Fitting a minibinder to HxsD

The surface we are covering is a helical stretch near the C-terminus of HxsD, a His-Xaa-Ser system protein from Enterobacterales. It offers a long strip of leucine, valine and isoleucine side chains, with charged and polar residues alongside.

Here is the target: MAMCERMFKKDVYSEWVIRNSLYWMTSLTQWKLCEDISSWTISFENDSPECLYEFERLLNDYTLREKLQHKTGALRDSIVHKVLRSVDERLS

And here is our starting binder, 67 residues in three helices: SKEELRARVAREAERAADKGNEKFMEALREGKSEEEAEEVYEEAVEEYFKEVPDEEAREAYEKYLKN

The binder's first helix runs along the strip, from target Leu91 back to Asp61. Its second helix meets target Lys71, Leu75 and Ile79, and its third lies near target Val83 and Ser86. Every structure and every effect on binding here is computed by a prediction model, not measured. Each step makes one or two substitutions in the working design, the best binder so far.

1. We begin in the first helix with Ala13 to Lys, and predicted affinity falls sharply. The alanine rests against target Val80, while the lysine variant cannot be placed reliably. A charge is probably hard to accommodate on this nonpolar patch, so alanine stays.

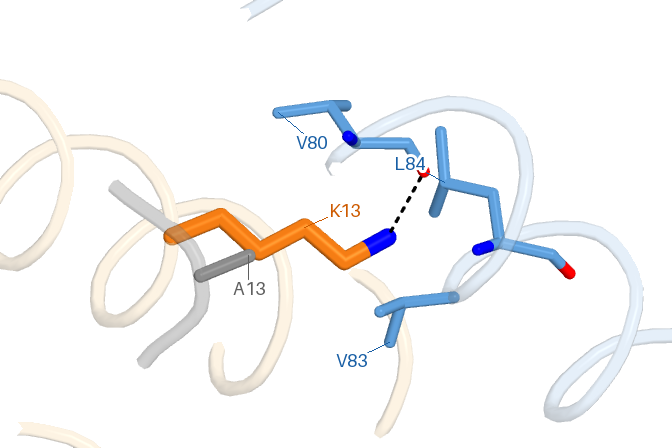
Ala13 to Lys near target Val80, Val83 and Leu84, with the old side chain gray, the new one orange and target residues blue. Throughout, dashed lines are the polar contacts of just the one model drawn; the text counts only contacts that most of the models share.

2. Glu14 to Ala together with Glu59 to Ala is computed to be about neutral. Glu14, in the first helix, gives up a salt bridge to target Arg76, and Glu59, in the third, gives up one to target Arg90. Apparently these bridges add little on balance. The working design stands.

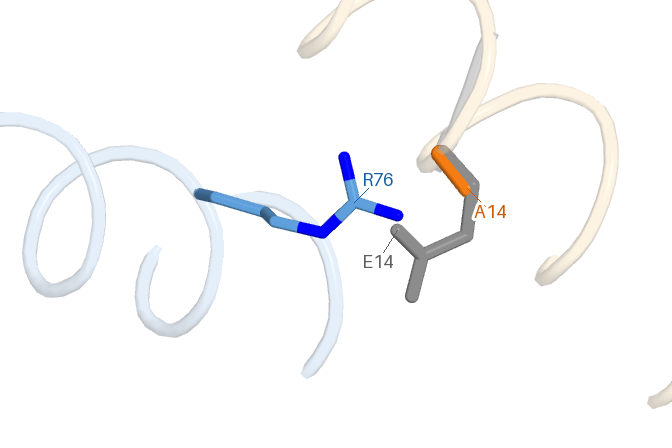
Glu14 to Ala beside target Arg76, with the old binder laid onto the new pose.

3. Val9 to Ile leaves predicted affinity essentially level. This first-helix valine touches target Leu84 and Val87, and the larger isoleucine keeps only Val87. Elsewhere, binder Tyr64 gains target Ile79 while binder Leu5 loses Val87. It looks like an even trade, and we keep valine.

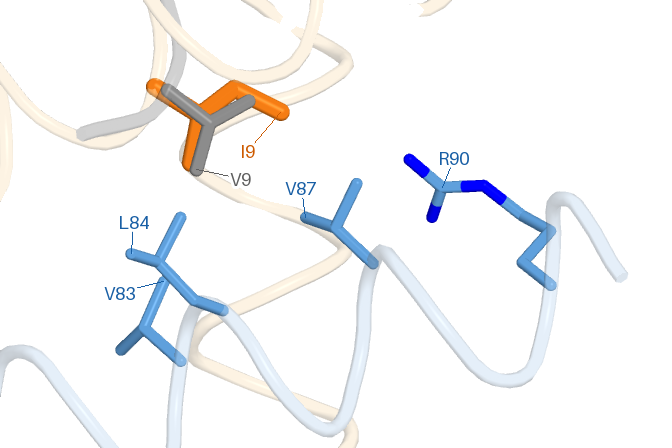
Val9 to Ile among target Val83, Leu84, Val87 and Arg90.

4. Leu5 to Gln with Glu38 to Asp is expected to hurt. Leu5, early in the first helix, lies against target Val87 and Leu91, and Glu38, in the second, pairs with target Lys71. Added polarity or shorter reach could be responsible, but the variant's position is too uncertain to tell. We take neither.

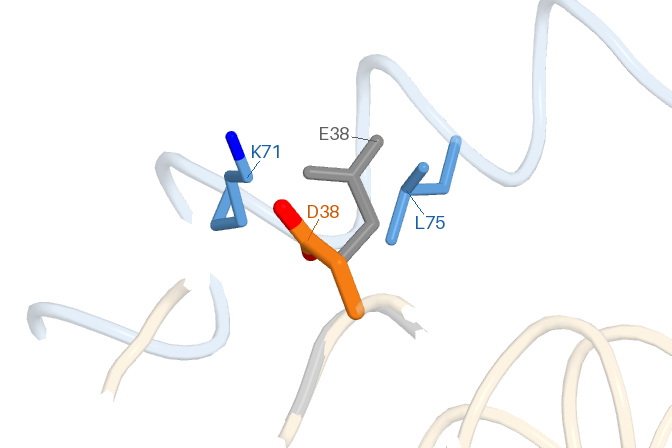
Glu38 to Asp near target Lys71 and Leu75, with the variant laid onto the earlier design's pose.

5. Now Leu5 to Glu and Arg6 to Met, a pair predicted to diminish binding. Arg6 leans on target Leu84 and forms a salt bridge with target Asp88, which methionine cannot do, and position 5 exchanges a nonpolar side chain for a charge. No dependable complex emerges to show which matters, and both are dropped.

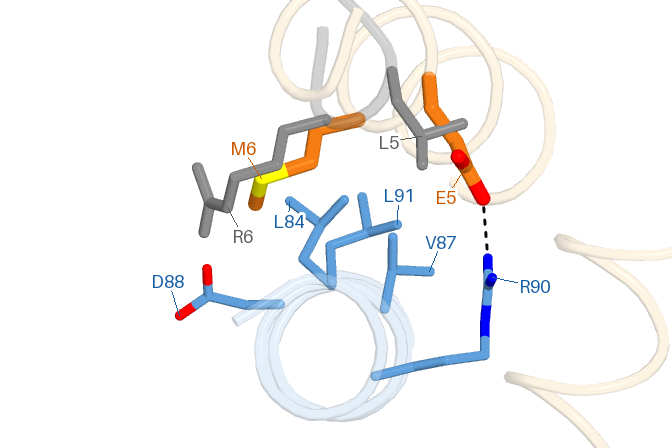
Arg6 to Met and Leu5 to Glu near target Leu84, Val87, Asp88, Arg90 and Leu91.

6. Phe24 to Ile with Tyr41 to Leu is computed to be unfavorable. Phe24, in the first helix, spans target Leu68, Lys71, Thr72 and Leu75, while Tyr41, in the second, covers target Leu75 and Ile79. The new contacts are unresolved, though smaller side chains plausibly cover less of this surface. Both rings stay.

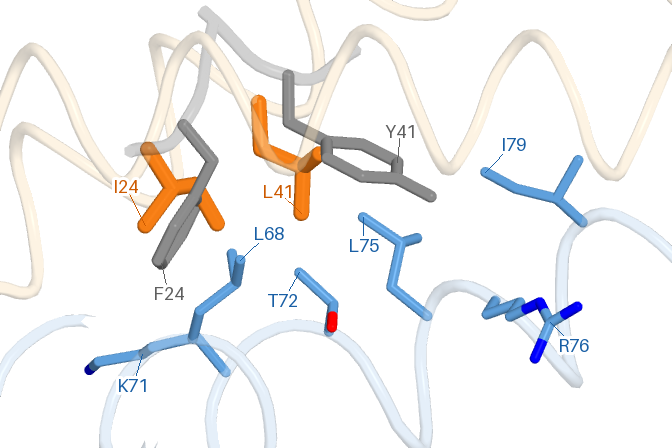
Phe24 to Ile and Tyr41 to Leu facing target Leu68, Lys71, Thr72, Leu75 and Ile79.

7. With Ala13 to Met and Tyr64 to Glu, predicted affinity falls. Ala13 sits on target Val80, and the third helix's Tyr64 on target Lys82 and Val83. Replacing that ring with an acid may be the cost, but we have no trustworthy arrangement and cannot separate the substitutions. Neither is kept.

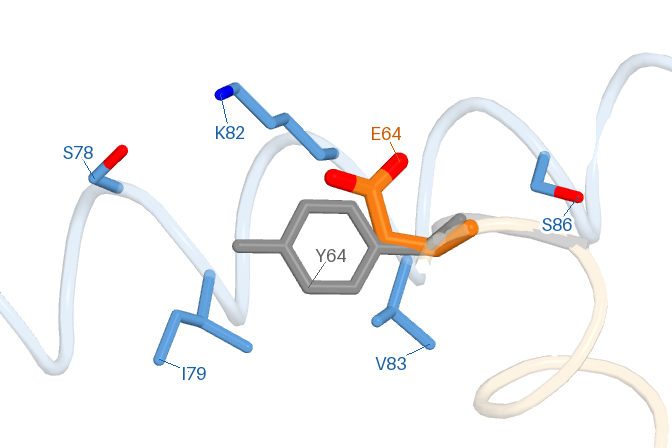
Tyr64 to Glu near target Ile79, Lys82, Val83 and Ser86.

8. Glu38 to Asn plus Lys63 to Leu is expected to hurt. The original residues form salt bridges with target Lys71 and Glu89 respectively, and Lys63, in the third helix, also touches target Ser86. Losing those charges may explain the result, although the variant's placement is unclear. We stay with the starting binder.

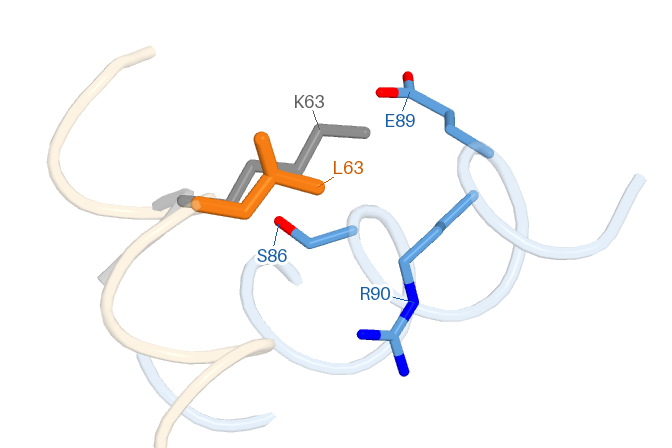
Lys63 to Leu beside target Ser86, Glu89 and Arg90.

9. Met25 to Tyr is predicted to boost binding greatly. Late in the first helix, methionine touches only target Arg65. Tyrosine spreads across target Leu64, Arg65, Leu68 and Thr72 and hydrogen-bonds to the Arg65 backbone. A broad ring with a polar tip seems well suited to this mixed surface, and Tyr25 enters the working design.

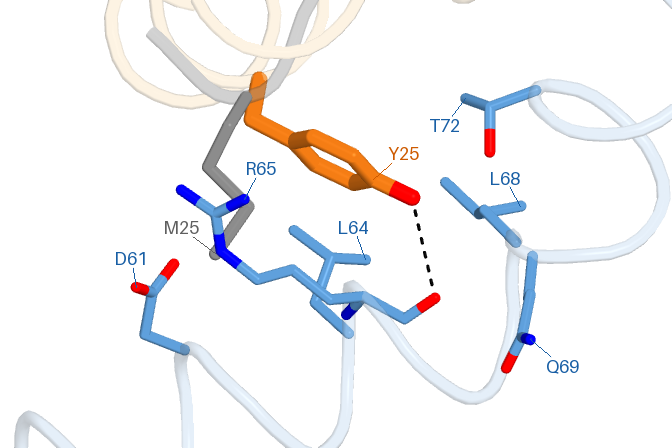
Met25 to Tyr among target Leu64, Arg65, Leu68 and Thr72.

10. Glu14 to Asp with Asn21 to Trp is computed to be strongly unfavorable. Asp14 still pairs with target Arg76. At position 21, also in the first helix, a hydrogen bond to target Thr72 gives way to packing against Thr72 and Arg65. Binder Tyr25 loses Thr72 and bonds to target Asp61, which loses its salt bridge with binder Arg29. Crowding by tryptophan is a reasonable but unproven explanation, and we discard the pair.

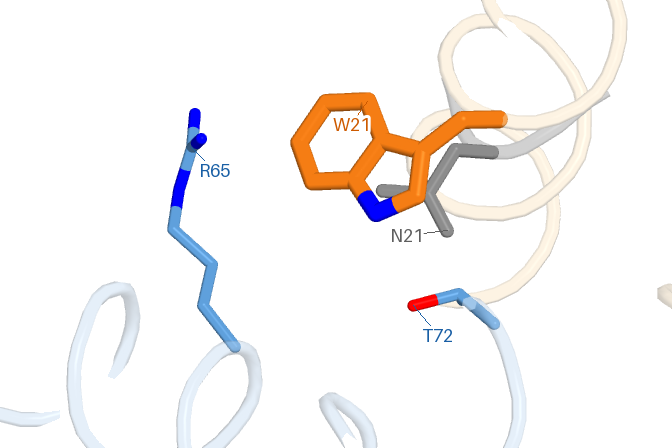
Asn21 to Trp beside target Arg65 and Thr72.

11. Take Tyr25 to Glu and Arg29 to Asp, and predicted affinity falls. Asp29 finds target Arg65 where arginine had target Asp61, but Glu25 holds none of the tyrosine's contacts. Binder Leu28 gains target Leu68, while binder Phe24 slips off target Lys71. Losing the ring probably outweighs the gains, so the working design is unchanged.

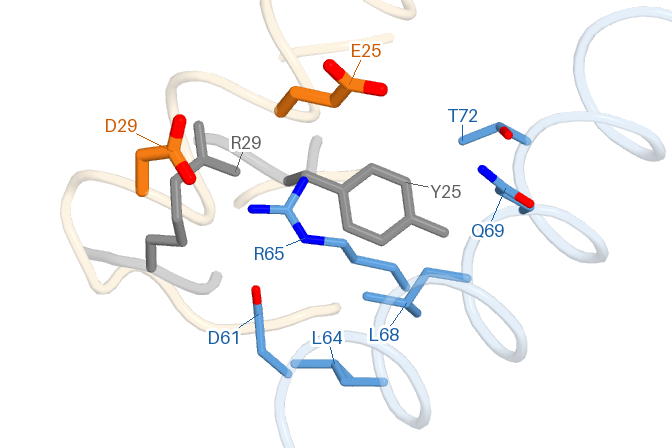
Tyr25 to Glu and Arg29 to Asp near target Asp61, Leu64, Arg65, Leu68 and Thr72.

12. Leu5 to Val is expected to make little difference. The shorter side chain keeps target Leu91 but not Val87, and binder Val9 loses target Leu84. This end of the interface appears to have some slack. We retain leucine.

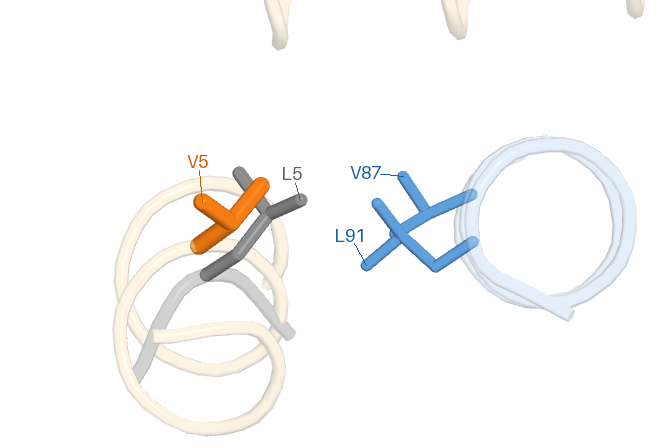
Leu5 to Val beside target Val87 and Leu91.

13. For Glu14 to Gln, predicted affinity holds about steady. The salt bridge to target Arg76 becomes a hydrogen bond. As in step 2, a charge here seems dispensable, though Glu14 remains in the working design.

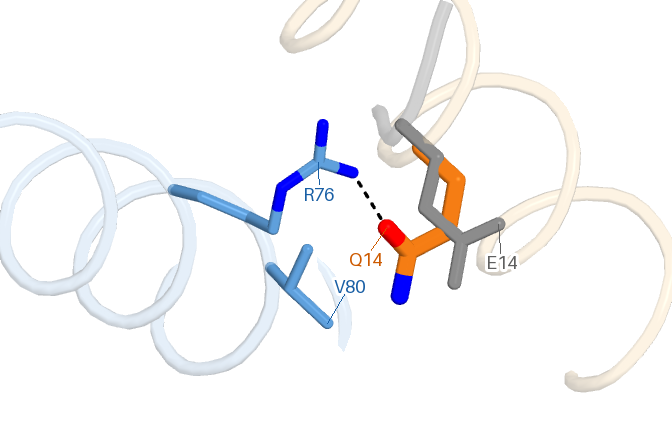
Glu14 to Gln near target Arg76 and Val80.

14. Asn21 to Glu with Leu28 to Lys is expected to help. Position 21 trades its hydrogen bond to target Thr72 for packing there and a salt bridge to target Arg76. Lys28, near the end of the first helix, keeps the leucine's contact with target Leu64 and adds Leu68, presumably through its long hydrocarbon stem. Binder Tyr25 also gains a hydrogen bond to Thr72. Either substitution could be responsible, and both go forward.

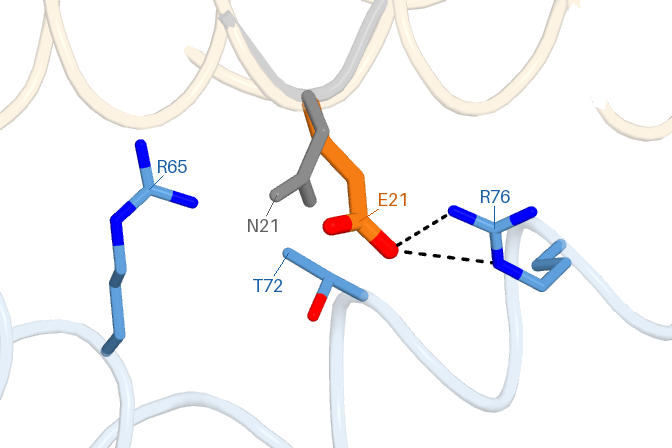
Asn21 to Glu among target Arg65, Thr72 and Arg76.

15. With Ala13 to Leu and Glu46 to Lys, predicted affinity rises. Alanine reaches only target Val80, whereas leucine adds Val83 and Leu84. Position 46, in the second helix, makes no lasting target contact either way. Elsewhere, binder Glu22 pairs with target Arg65 and binder Tyr61 meets target Val83, though binder Leu5 and Val9 lose target Val87. Filling the nonpolar patch is the likelier cause, but leucine is not tested alone. We adopt both.

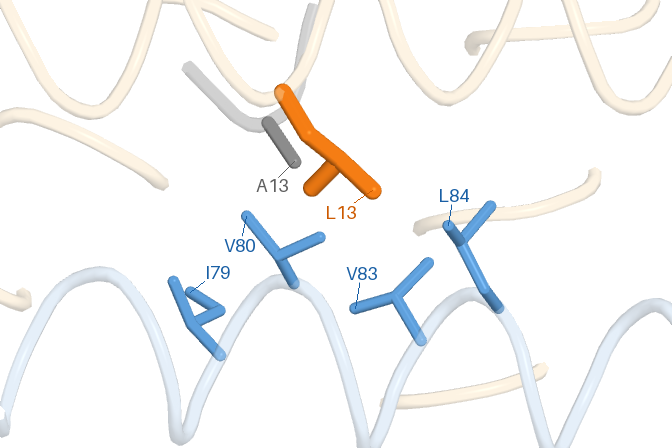
Ala13 to Leu facing target Ile79, Val80, Val83 and Leu84.

16. Val9 to Ala is predicted to diminish binding. Its contact shifts from target Leu84 to Val87, and the binder both gains and loses contacts elsewhere. These changes give no clear explanation, although alanine may simply leave too much space. Valine stays.

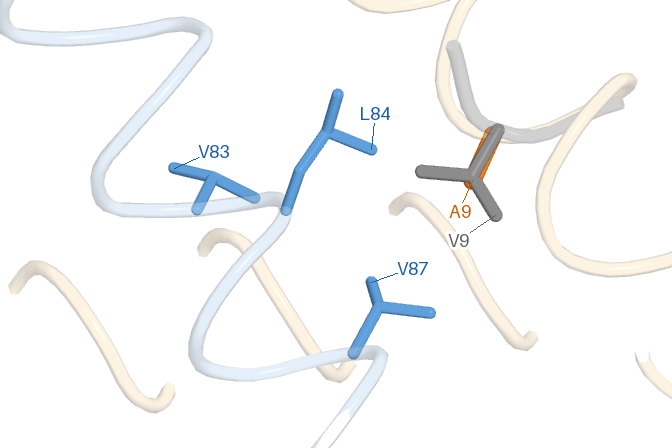
Val9 to Ala near target Val83, Leu84 and Val87.

17. Leu5 to Glu with Tyr41 to Phe is computed to be roughly neutral. Leu5 by now only grazes target Leu91, while glutamate rests against it and pairs with target Arg90. Phe41 keeps target Leu75 but, lacking the hydroxyl, loses a hydrogen bond to the backbone of target Arg76. The effects may be small or may cancel, and neither substitution is adopted.

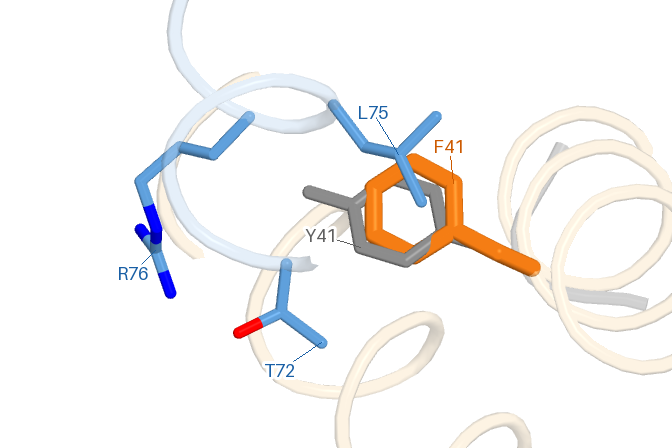
Tyr41 to Phe near target Thr72, Leu75 and Arg76.

The best design overall is the one from step 15, with predicted affinity far above the start. It carries Ala13 to Leu, Asn21 to Glu, Met25 to Tyr, Leu28 to Lys and Glu46 to Lys.

Here is its sequence: SKEELRARVARELERAADKGEEKFYEAKREGKSEEEAEEVYEEAVKEYFKEVPDEEAREAYEKYLKN

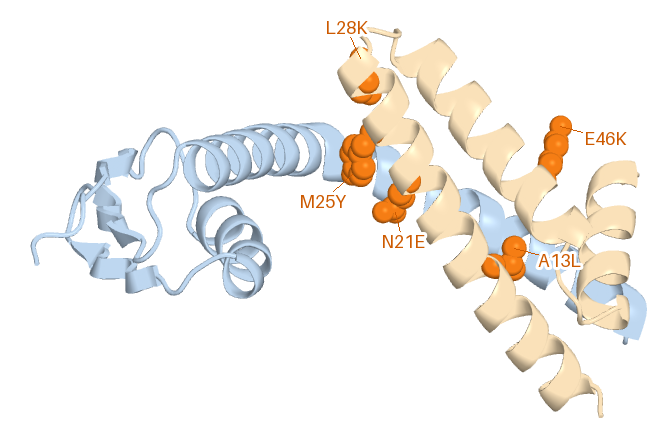
The final complex, with the target pale blue, the binder pale orange and side chains that differ from the start as orange spheres.

So what does this target want? The predictions most clearly favor tyrosine at binder position 25, against target Arg65 and Thr72. From paired substitutions, they also favor leucine at 13 on the target's Val80, Val83 and Leu84 patch, glutamate at 21 within reach of target Arg76, and lysine at 28 across target Leu64 and Leu68. They support keeping a branched nonpolar side chain at binder position 9 and, less directly, aromatic rings at 24, 41 and 64. Positions 5 and 14 look more forgiving.

The predictions argue against lysine at binder position 13 and alanine at 9. More tentatively, they disfavor a bulky ring at 21, an acid at 25, and disturbing the salt bridges of binder Arg6 and Glu38. The pattern they favor is a well-covered nonpolar strip, with complementary charges along its edges.